Shaping a nanobody against a YbaB/EbfC family protein

A lone phenylalanine, the only aromatic residue of the target site, sat at one end of a helical stretch of charged and nonpolar side chains, with a short strand and loop completing the surface. The target was a YbaB/EbfC DNA-binding family protein from Mycobacteriaceae, and the binder was a 125-residue nanobody. All structures and binding outcomes here were computed, and none was tested by experiment.

Target sequence: MNPRLDEQRDLTVALNEQIASLSVTVSAPDGSVSVQVNGWGAITGLELGDRAYRRGAEALAVQIVDVAQAAAKVVAERQAFLLNEFAERAARLRDKPE

Starting binder: DVQLVESGGGLVQPGGSLRLSCAASGFTLRDYSLGWFRQAPGKEREFIGAISRRRGFLIYADSEQGRFTISRDNSKNTLYLQMNSLRPEDTAVYYCAKGKGSGPWSKHPEYYDYWGQGTLVTVSS

Folding the sequences together gives this model.
């Protein structure tokens, strides 16, 4: 069995596990809305604080979308960080002498 | 020319509250993400939370239990950390940090290019 192929497979499995375990929660500045997203960008949680209803349903809906978009951006940036680390490690394994 | 100065640390009893300030100079706070970190003796620097540039969205460490609140006063170019229900394990040097350019606001210290000197918080009876 080629040890370099085993190491590359192990890196890929680790990357997938790191992405699958990502969970990001972002809150509005006044704490009225918090949105949780997973490593794939899906919304997995929503919490509304006491101040959430003060401005009415339309304003609340806009705020939820804003916070969700911010959370998705954070996840995308964390995915990019993990992918860059994976690419660097994979390149080092390809160039590494036996 | 870029400078962050933390203040407001001190000795406080368990259960008490403390408000830390981070005064910024040499840049406009609103234009950058900002973070709070702490470091207890013998431990690695620990992320507390961060506020995004402009819109002020907040993220807190996964271990955060709702006792700490980050806020920003753009007119005073100052970042705040309100700490409530303090415990002895909160004893640490607290740092504020400025995010790089348009980079992400993150729990990872490498995304921050300037750091304050820190302010010591001691929670003890």
């Amino acid at each position: 069995m080629n040890p370099r192929l085993d190491e590359q497979r192990d890196l890929t499995v680790a990357l997938n596990e790191q992405i699958a375990s990502l969970s990001v929660t972002v809150s509005a500045p006044d704490g009225s809305v918090s949105v949780q997203v997973n490593g794939w960008g899906a919304i997995t949680g929503l919490e509304l604080g006491d101040r959430a209803y003060r401005r009415g349903a339309e304003a609340l809906a806009v705020q939820i979308v804003d916070v969700a978009q911010a959370a998705a951006k954070v996840v995308a940036e964390r995915q990019a960080f993990l992918l860059n680390e994976f690419a660097e490690r994979a390149a080092r394994l390809r160039d590494k002498p036996e | 020319d870029v400078q962050l100065v933390e203040s407001g640390g001190g000795l406080v009893q368990p259960g008490g509250s403390l408000r830390l300030s981070c005064a910024a100079s040499g840049f406009t706070l609103r234009d950058y993400s900002l973070g709070w970190f702490r470091q207890a003796p013998g431990k690695e620097r620990e992320f507390i939370g961060a506020i995004s540039r402009r819109r002020g969205f907040l993220i807190y460490a996964d271990s955060e239990q709702g006792r700490f609140t980050i806020s920003r006063d753009n007119s005073k170019n100052t970042l705040y950390l309100q700490m409530n229900s303090l415990r002895p394990e909160d004893t640490a040097v607290y740092y504020c940090a400025k995010g790089k350019g348009s980079g992400p606001w993150s729990k990872h210290p490498e995304y921050y290019d300037y750091w304050g000197q820190g302010t010591l918080v001691t929670v003890s009876s």

Residues are numbered sequentially along each chain, not by an antibody scheme. In the starting binder's CDR2 loop, Arg55 formed a salt bridge with target Asp66, and Phe57 lay against target Val26, Asp66, Val67 and Ala70. Binder Leu58 paired its backbone with target Ser27, while binder Ile59 met target Val74. From CDR3, Pro104 rested on target Glu77, Trp105 covered target Val26 and Val74, and Lys107 pressed against target Arg78.

With L58Q+K107Y in place, predicted binding fell. Binder Leu58 had touched target Pro29 besides making its backbone hydrogen bond, and binder Lys107 had held a positive charge beside target Arg78. The variant could not be placed reliably on the target, so its contacts were unknown and neither replacement could be singled out. The starting design remained the current lead.

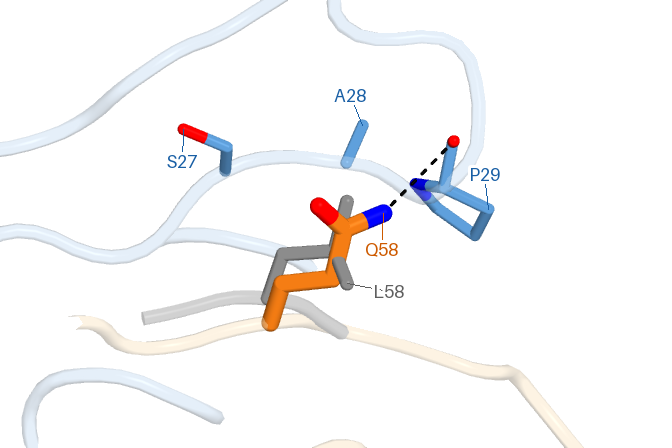
L58Q is shown near target Ser27, Ala28 and Pro29, with the old side chain gray, the new one orange and target residues blue. The close-ups each come from a single predicted structure, whose polar contacts are dashed; only those that persist from model to model count as bonds in the text.

The R55Y+G56Y+Y111H variant's modelled grip was looser than before. Binder Gly56 and Tyr111 had only grazed target Pro29 and Glu77, respectively, whereas binder Arg55 had paired with target Asp66. Tyrosine cannot supply that charge, and a ring may have crowded the glycine's position, but no dependable structure emerged to check either idea.

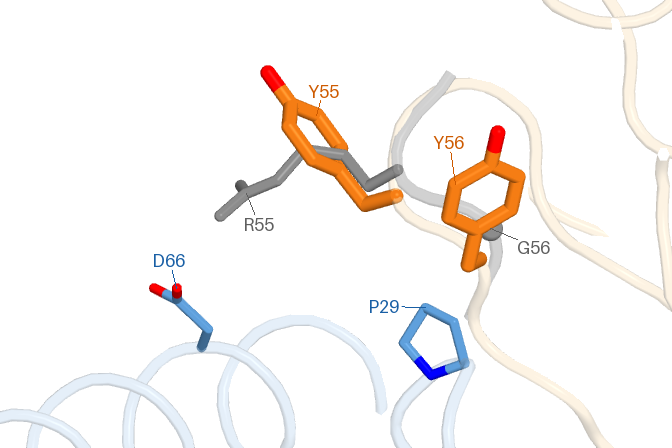
R55Y and G56Y are laid onto the earlier design's pose beside target Pro29 and Asp66.

G99R+W105L+Y111M yielded a binder predicted to grip far more firmly, and it became the current lead. Binder Arg99 reached target Glu77 in a salt bridge where glycine had made no steady contact. Binder Leu105 kept the tryptophan's partners, target Val26 and Val74, and binder Met111 had no steady partner. Elsewhere, binder Phe57 gained target Ala28, binder Pro104 gained target Lys73, and target Arg78 exchanged binder Lys107 for a hydrogen bond with binder His108. The smaller leucine may have let the loop settle better, though the credit belonged to the set.

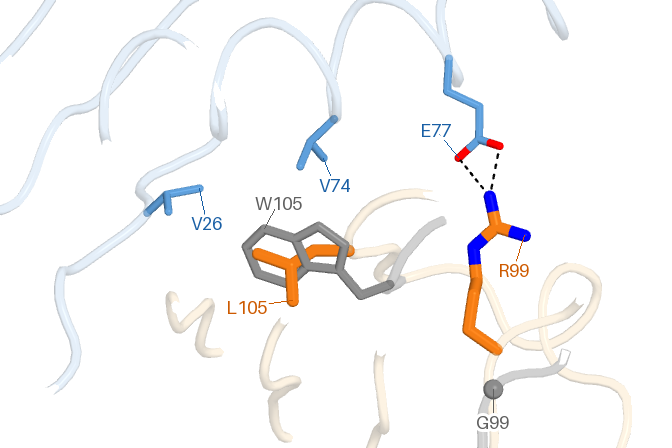
W105L and G99R are shown with target Val26, Val74 and Glu77.

The outcome of R55N+F57Y for predicted engagement was a large loss. Asparagine removed the binder's charge opposite target Asp66, and tyrosine added a hydroxyl to a ring that had nestled among target Val26, Ala28, Pro29, Val67 and Ala70. Burying a hydroxyl without a partner is usually costly, but with no trustworthy pose, both explanations stayed tentative.

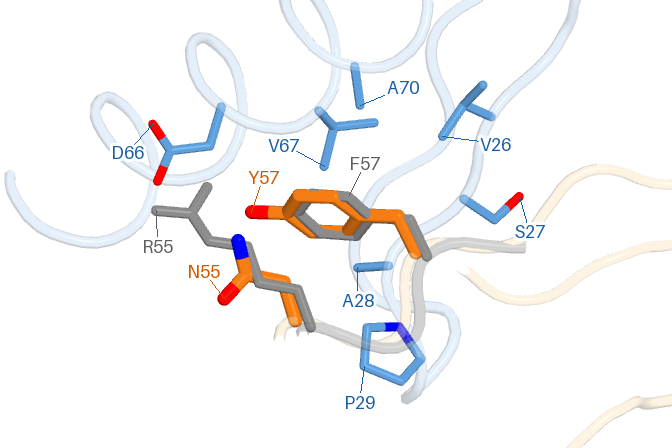
F57Y and R55N appear with target residues including Val26, Asp66, Val67 and Ala70.

With R55K alone, computed binding dropped. The salt bridge to target Asp66 disappeared and the binder shifted, leaving its Lys55 against target Glu7 and near the like charge of target Lys96. CDR3 also lost contacts with target Val74, Glu77 and Arg78. Positive charge alone seemed insufficient here, perhaps because arginine reaches farther and offers more hydrogen bonds.

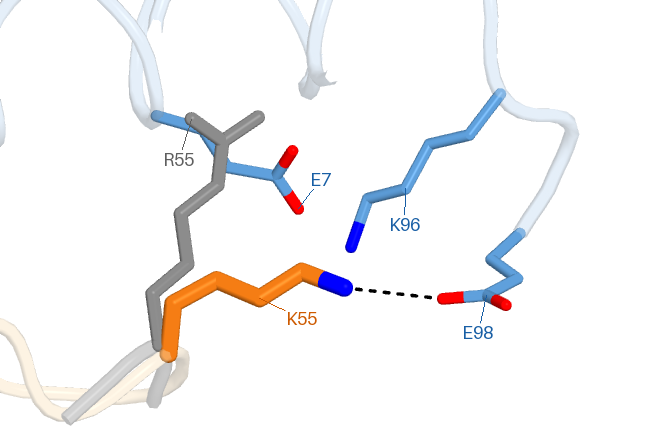
R55K is shown with target Glu7, Lys96 and Glu98, the old binder laid onto the new pose.

The P104Y+H108N variant's expected hold was far looser than the current lead's. Binder Tyr104 lay on target Ala70, Lys73 and Val74, where proline had met Lys73 and Glu77. Binder Asn108 gave up the histidine's hydrogen bond to target Arg78 and merely brushed target Phe81. Binder Leu105 also lost target Val26, and binder Lys107 again approached target Arg78, suggesting a disturbed loop.

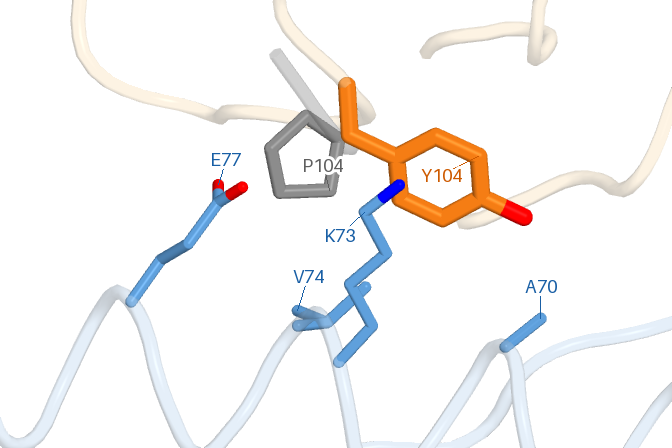
P104Y is shown with target Ala70, Lys73, Val74 and Glu77.

I59L+P104G produced a binder that gripped more firmly in the model and became the current lead. Binder Leu59 sat against target Val74, which isoleucine had only skimmed in the previous lead. Binder Gly104 surrendered the proline's contacts, but its flexibility may have allowed the new hydrogen bond from binder Ser106 to target Glu77. The pair came out ahead even though target Arg78 lost binder His108 and regained binder Lys107 as a neighbour.

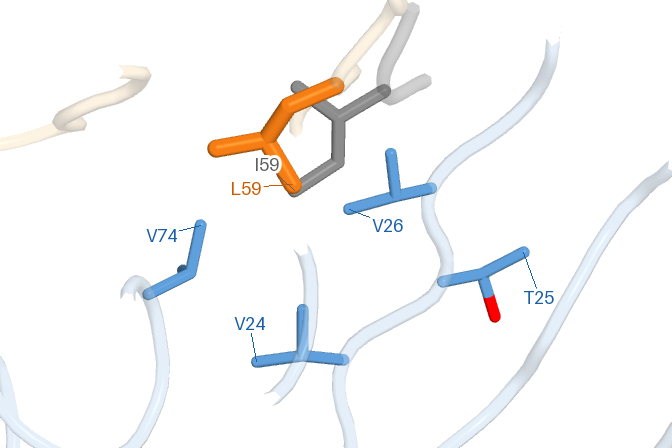
I59L is shown with target Val24, Thr25, Val26 and Val74.

For G56V+H108V+M111K, the result was a large loss of predicted engagement. Binder His108 and Met111 had by now both settled on target Glu77 and Phe81, while binder Gly56 lay at the edge of target Ser27 and Pro29. The replacements could have upset either end of the interface, and the pose was too uncertain to tell which.

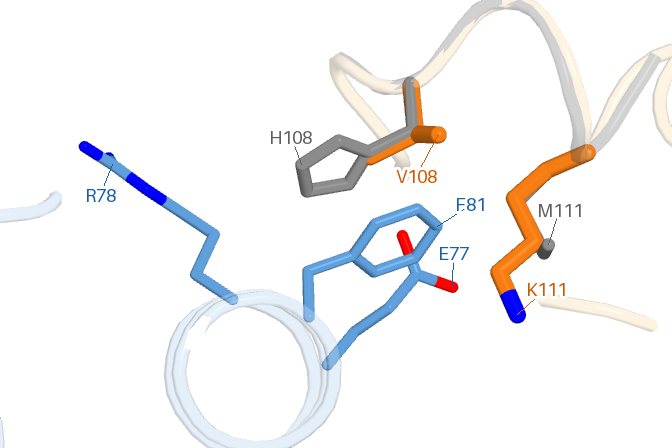
M111K and H108V are laid onto the earlier design's pose near target Glu77, Arg78 and Phe81.

With K107V in place, predicted binding rose, and this variant became the current lead. Binder Val107 kept the contact with target Arg78 without setting one positive charge against another, which probably explained the gain. Binder His108 now also leaned on target Arg78 and hydrogen-bonded to target Glu77, and binder Arg55 added a hydrogen bond to target Gln63.

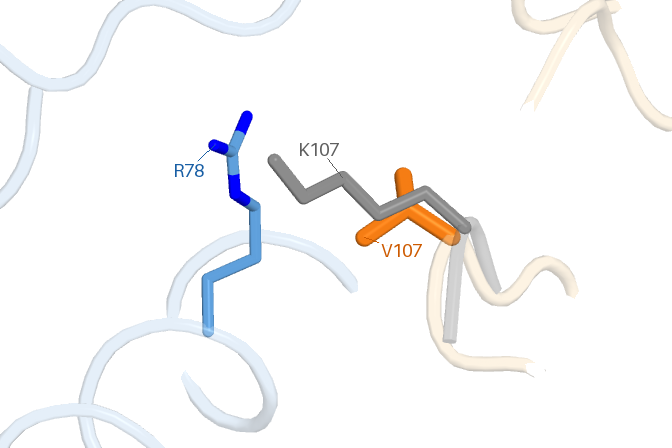
K107V is shown beside target Arg78.

The R99S variant's computed grip was about as tight as before, and the current lead kept Arg99. Serine abandoned the salt bridge with target Glu77 and found no other steady partner. That bridge therefore seemed dispensable in this background, a reminder that an exposed charge pair may barely repay the cost of shedding water.

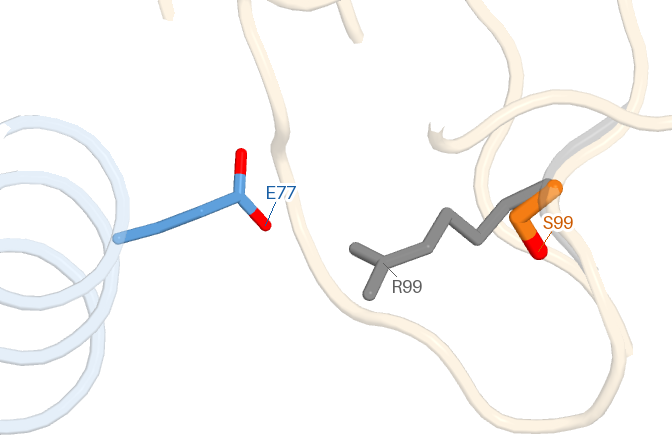
R99S is shown beside target Glu77.

S106H+E110L gave a binder expected to hold less firmly than the current lead. Binder His106 rested on target Glu77 and Phe81 but lacked the serine's hydrogen bond, and binder Leu110 hardly reached target Phe81, which the glutamate had lain against. Binder His108 lost target Glu77 and Arg78, possibly displaced by the added bulk nearby.

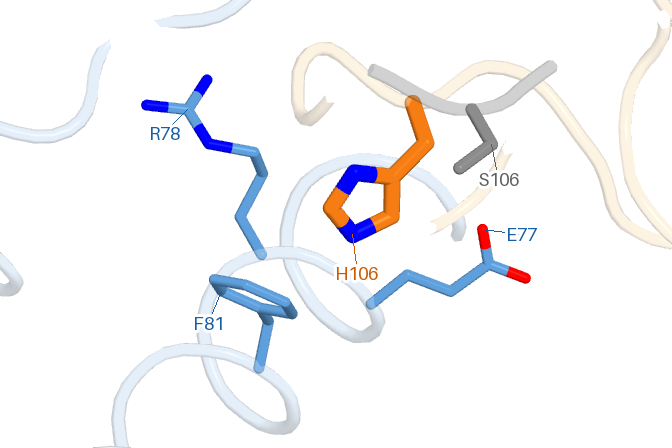
S106H is shown with target Glu77, Arg78 and Phe81.

The outcome of R55K+L105H+V107F for modelled engagement was a loss. Binder Lys55 retained the salt bridge to target Asp66 this time, but not the hydrogen bond to target Gln63. Binder His105 kept target Val26 and lost Val74, a polar ring plausibly suiting those valines less than leucine did. Binder Phe107 spread across target Val24, Val74 and Arg78, yet that broader contact did not rescue the combination.

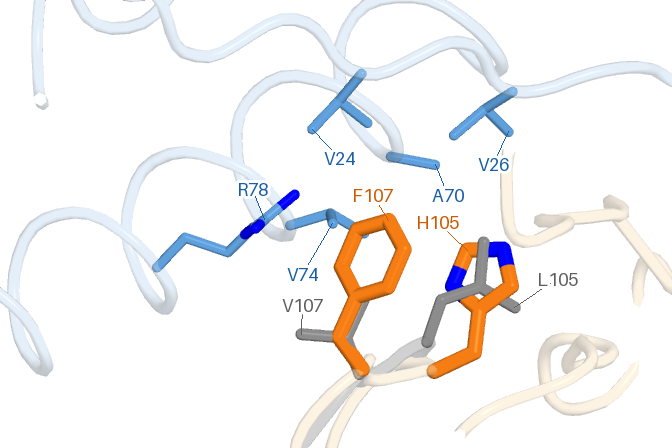
V107F and L105H are shown with target Val24, Val26, Ala70, Val74 and Arg78.

With F57T+E110Y+M111S, predicted binding fell sharply. Binder Thr57 only skirted the largely nonpolar patch that phenylalanine had covered. Binder Tyr110 stayed on target Phe81, and binder Ser111 traded the methionine's packing for a hydrogen bond to target Glu77. Losing the ring at binder position 57 seemed the likeliest cause, although that replacement was not tested alone.

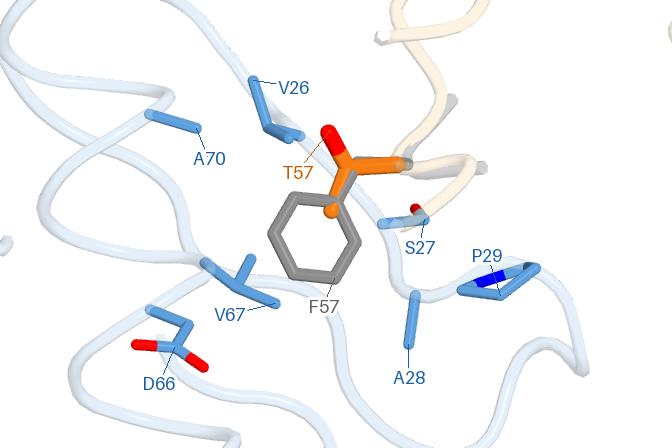
F57T appears with target residues including Val26, Ala28, Val67 and Ala70.

The R99S+H108N+M111Y variant's grip was computed to be far looser. Binder Ser99 again lacked the salt bridge, binder Asn108 kept only a faint touch on target Glu77, and binder Tyr111 held Glu77 but missed target Phe81. Farther away, binder Arg55, Phe57 and Leu105 let go of target Gln63, Ala28 and Val74, respectively. Since R99S alone had been tolerated, the other replacements, or their combination with it, were probably responsible.

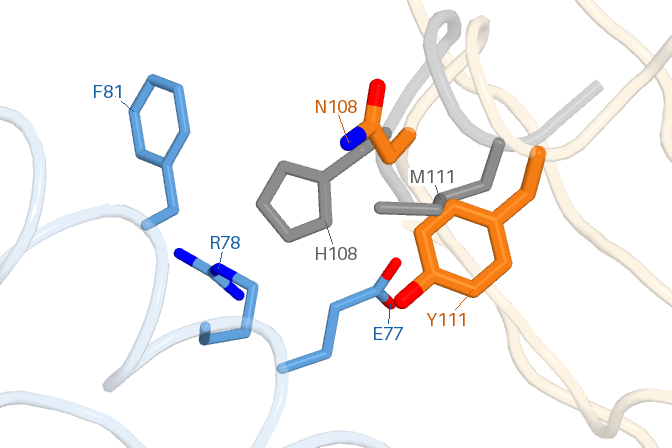
H108N and M111Y are shown with target Glu77, Arg78 and Phe81.

V107Y yielded a binder predicted to grip about as firmly as the current lead, which kept its valine. Binder Tyr107 stayed on target Arg78 and added target Val74, while binder His108 lost its hydrogen bond to target Glu77. The position apparently accepted uncharged side chains of quite different sizes. This cast suspicion on L58Q in the earlier L58Q+K107Y variant, though the background differed.

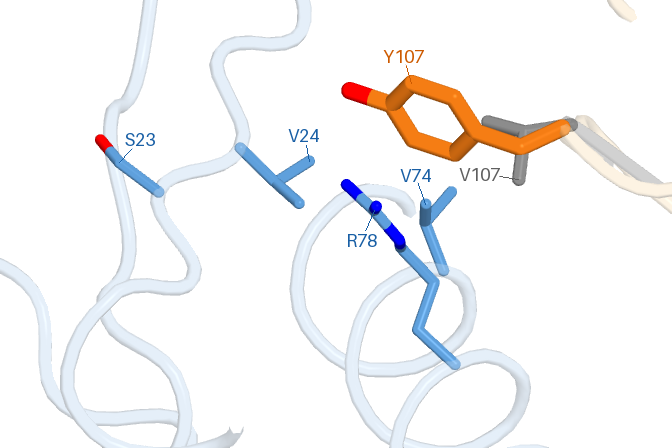
V107Y is shown with target Ser23, Val24, Val74 and Arg78.

R54Y+R55K+H108N brought a loss in expected engagement. Binder position 54 had no steady target contact before or after. Binder Lys55 again kept target Asp66 while missing Gln63, and binder Asn108 withdrew from target Glu77 and Arg78, scarcely meeting Phe81. Binder Glu110 also came off that target ring. Thinner contact at both ends of the helical stretch could have contributed.

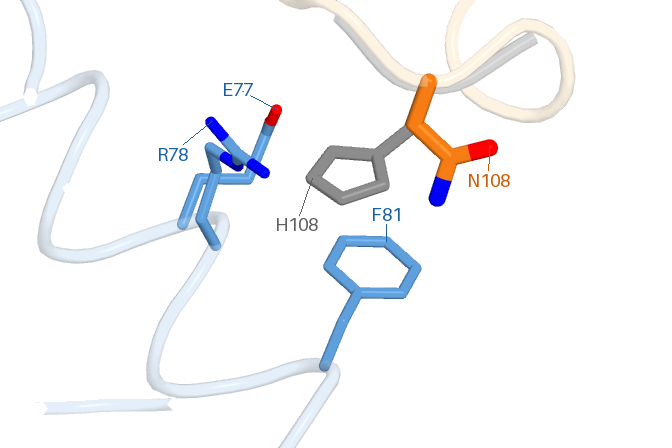
H108N is shown with target Glu77, Arg78 and Phe81.

With S106R in place, modelled binding fell. Despite their opposite charges, binder Arg106 simply lay against target Glu77, losing the serine's hydrogen bond. Binder Val107 and His108 gained backbone hydrogen bonds to that glutamate, but binder Arg99 lost its salt bridge, and binder Leu105 and Met111 left target Val74 and Phe81, respectively. The long side chain probably rearranged the loop at the expense of its nonpolar packing.

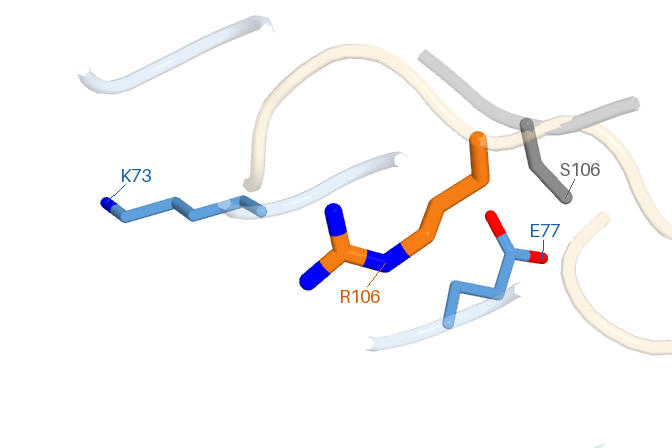
S106R is shown with target Lys73 and Glu77.

The best design overall was the lead established by K107V. It carried I59L+G99R+P104G+W105L+K107V+Y111M, had a confidently modelled interface, and was predicted to bind far better than the start.

Final binder: DVQLVESGGGLVQPGGSLRLSCAASGFTLRDYSLGWFRQAPGKEREFIGAISRRRGFLLYADSEQGRFTISRDNSKNTLYLQMNSLRPEDTAVYYCAKRKGSGGLSVHPEMYDYWGQGTLVTVSS

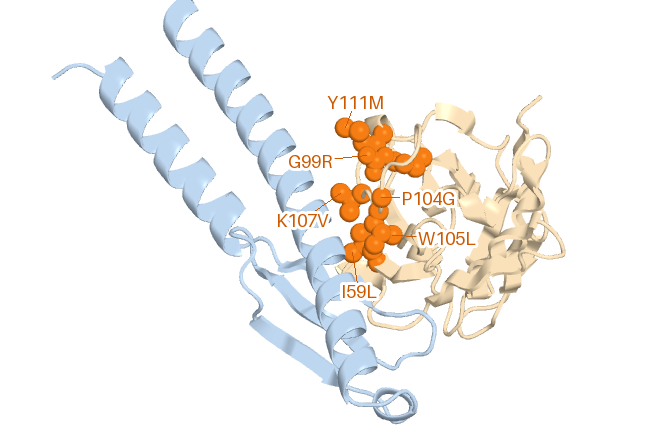
The whole final complex is shown with the target pale blue, the binder pale orange and the side chains that differ from the start as orange spheres.

The predictions favored a binder that covered the target's nonpolar patch and placed polar partners around it. In CDR2, that meant Phe57 among target Val26, Ala28, Val67 and Ala70, Leu59 on target Val74, and the Leu58 backbone paired with target Ser27. Binder position 55 was best served by arginine, which engaged both target Asp66 and Gln63.

In CDR3, they favored Leu105 on target Val26 and Val74, a small hydrogen-bonding Ser106 at target Glu77, and an uncharged residue such as valine or tyrosine at 107 beside target Arg78. Binder His108 and Met111 covered target Glu77 and Phe81, with binder Glu110 also on the ring. Glycine at binder position 104 was part of a favorable pair, while the binder's Arg99 salt bridge appeared optional.

The clearest things to avoid in the binder, each isolated by a single replacement, were lysine at 55, arginine at 106 and lysine at 107. The predictions also disfavored variants that enlarged Gly56, replaced Phe57 or His108, or put histidine at 105, although that evidence came only from combined replacements.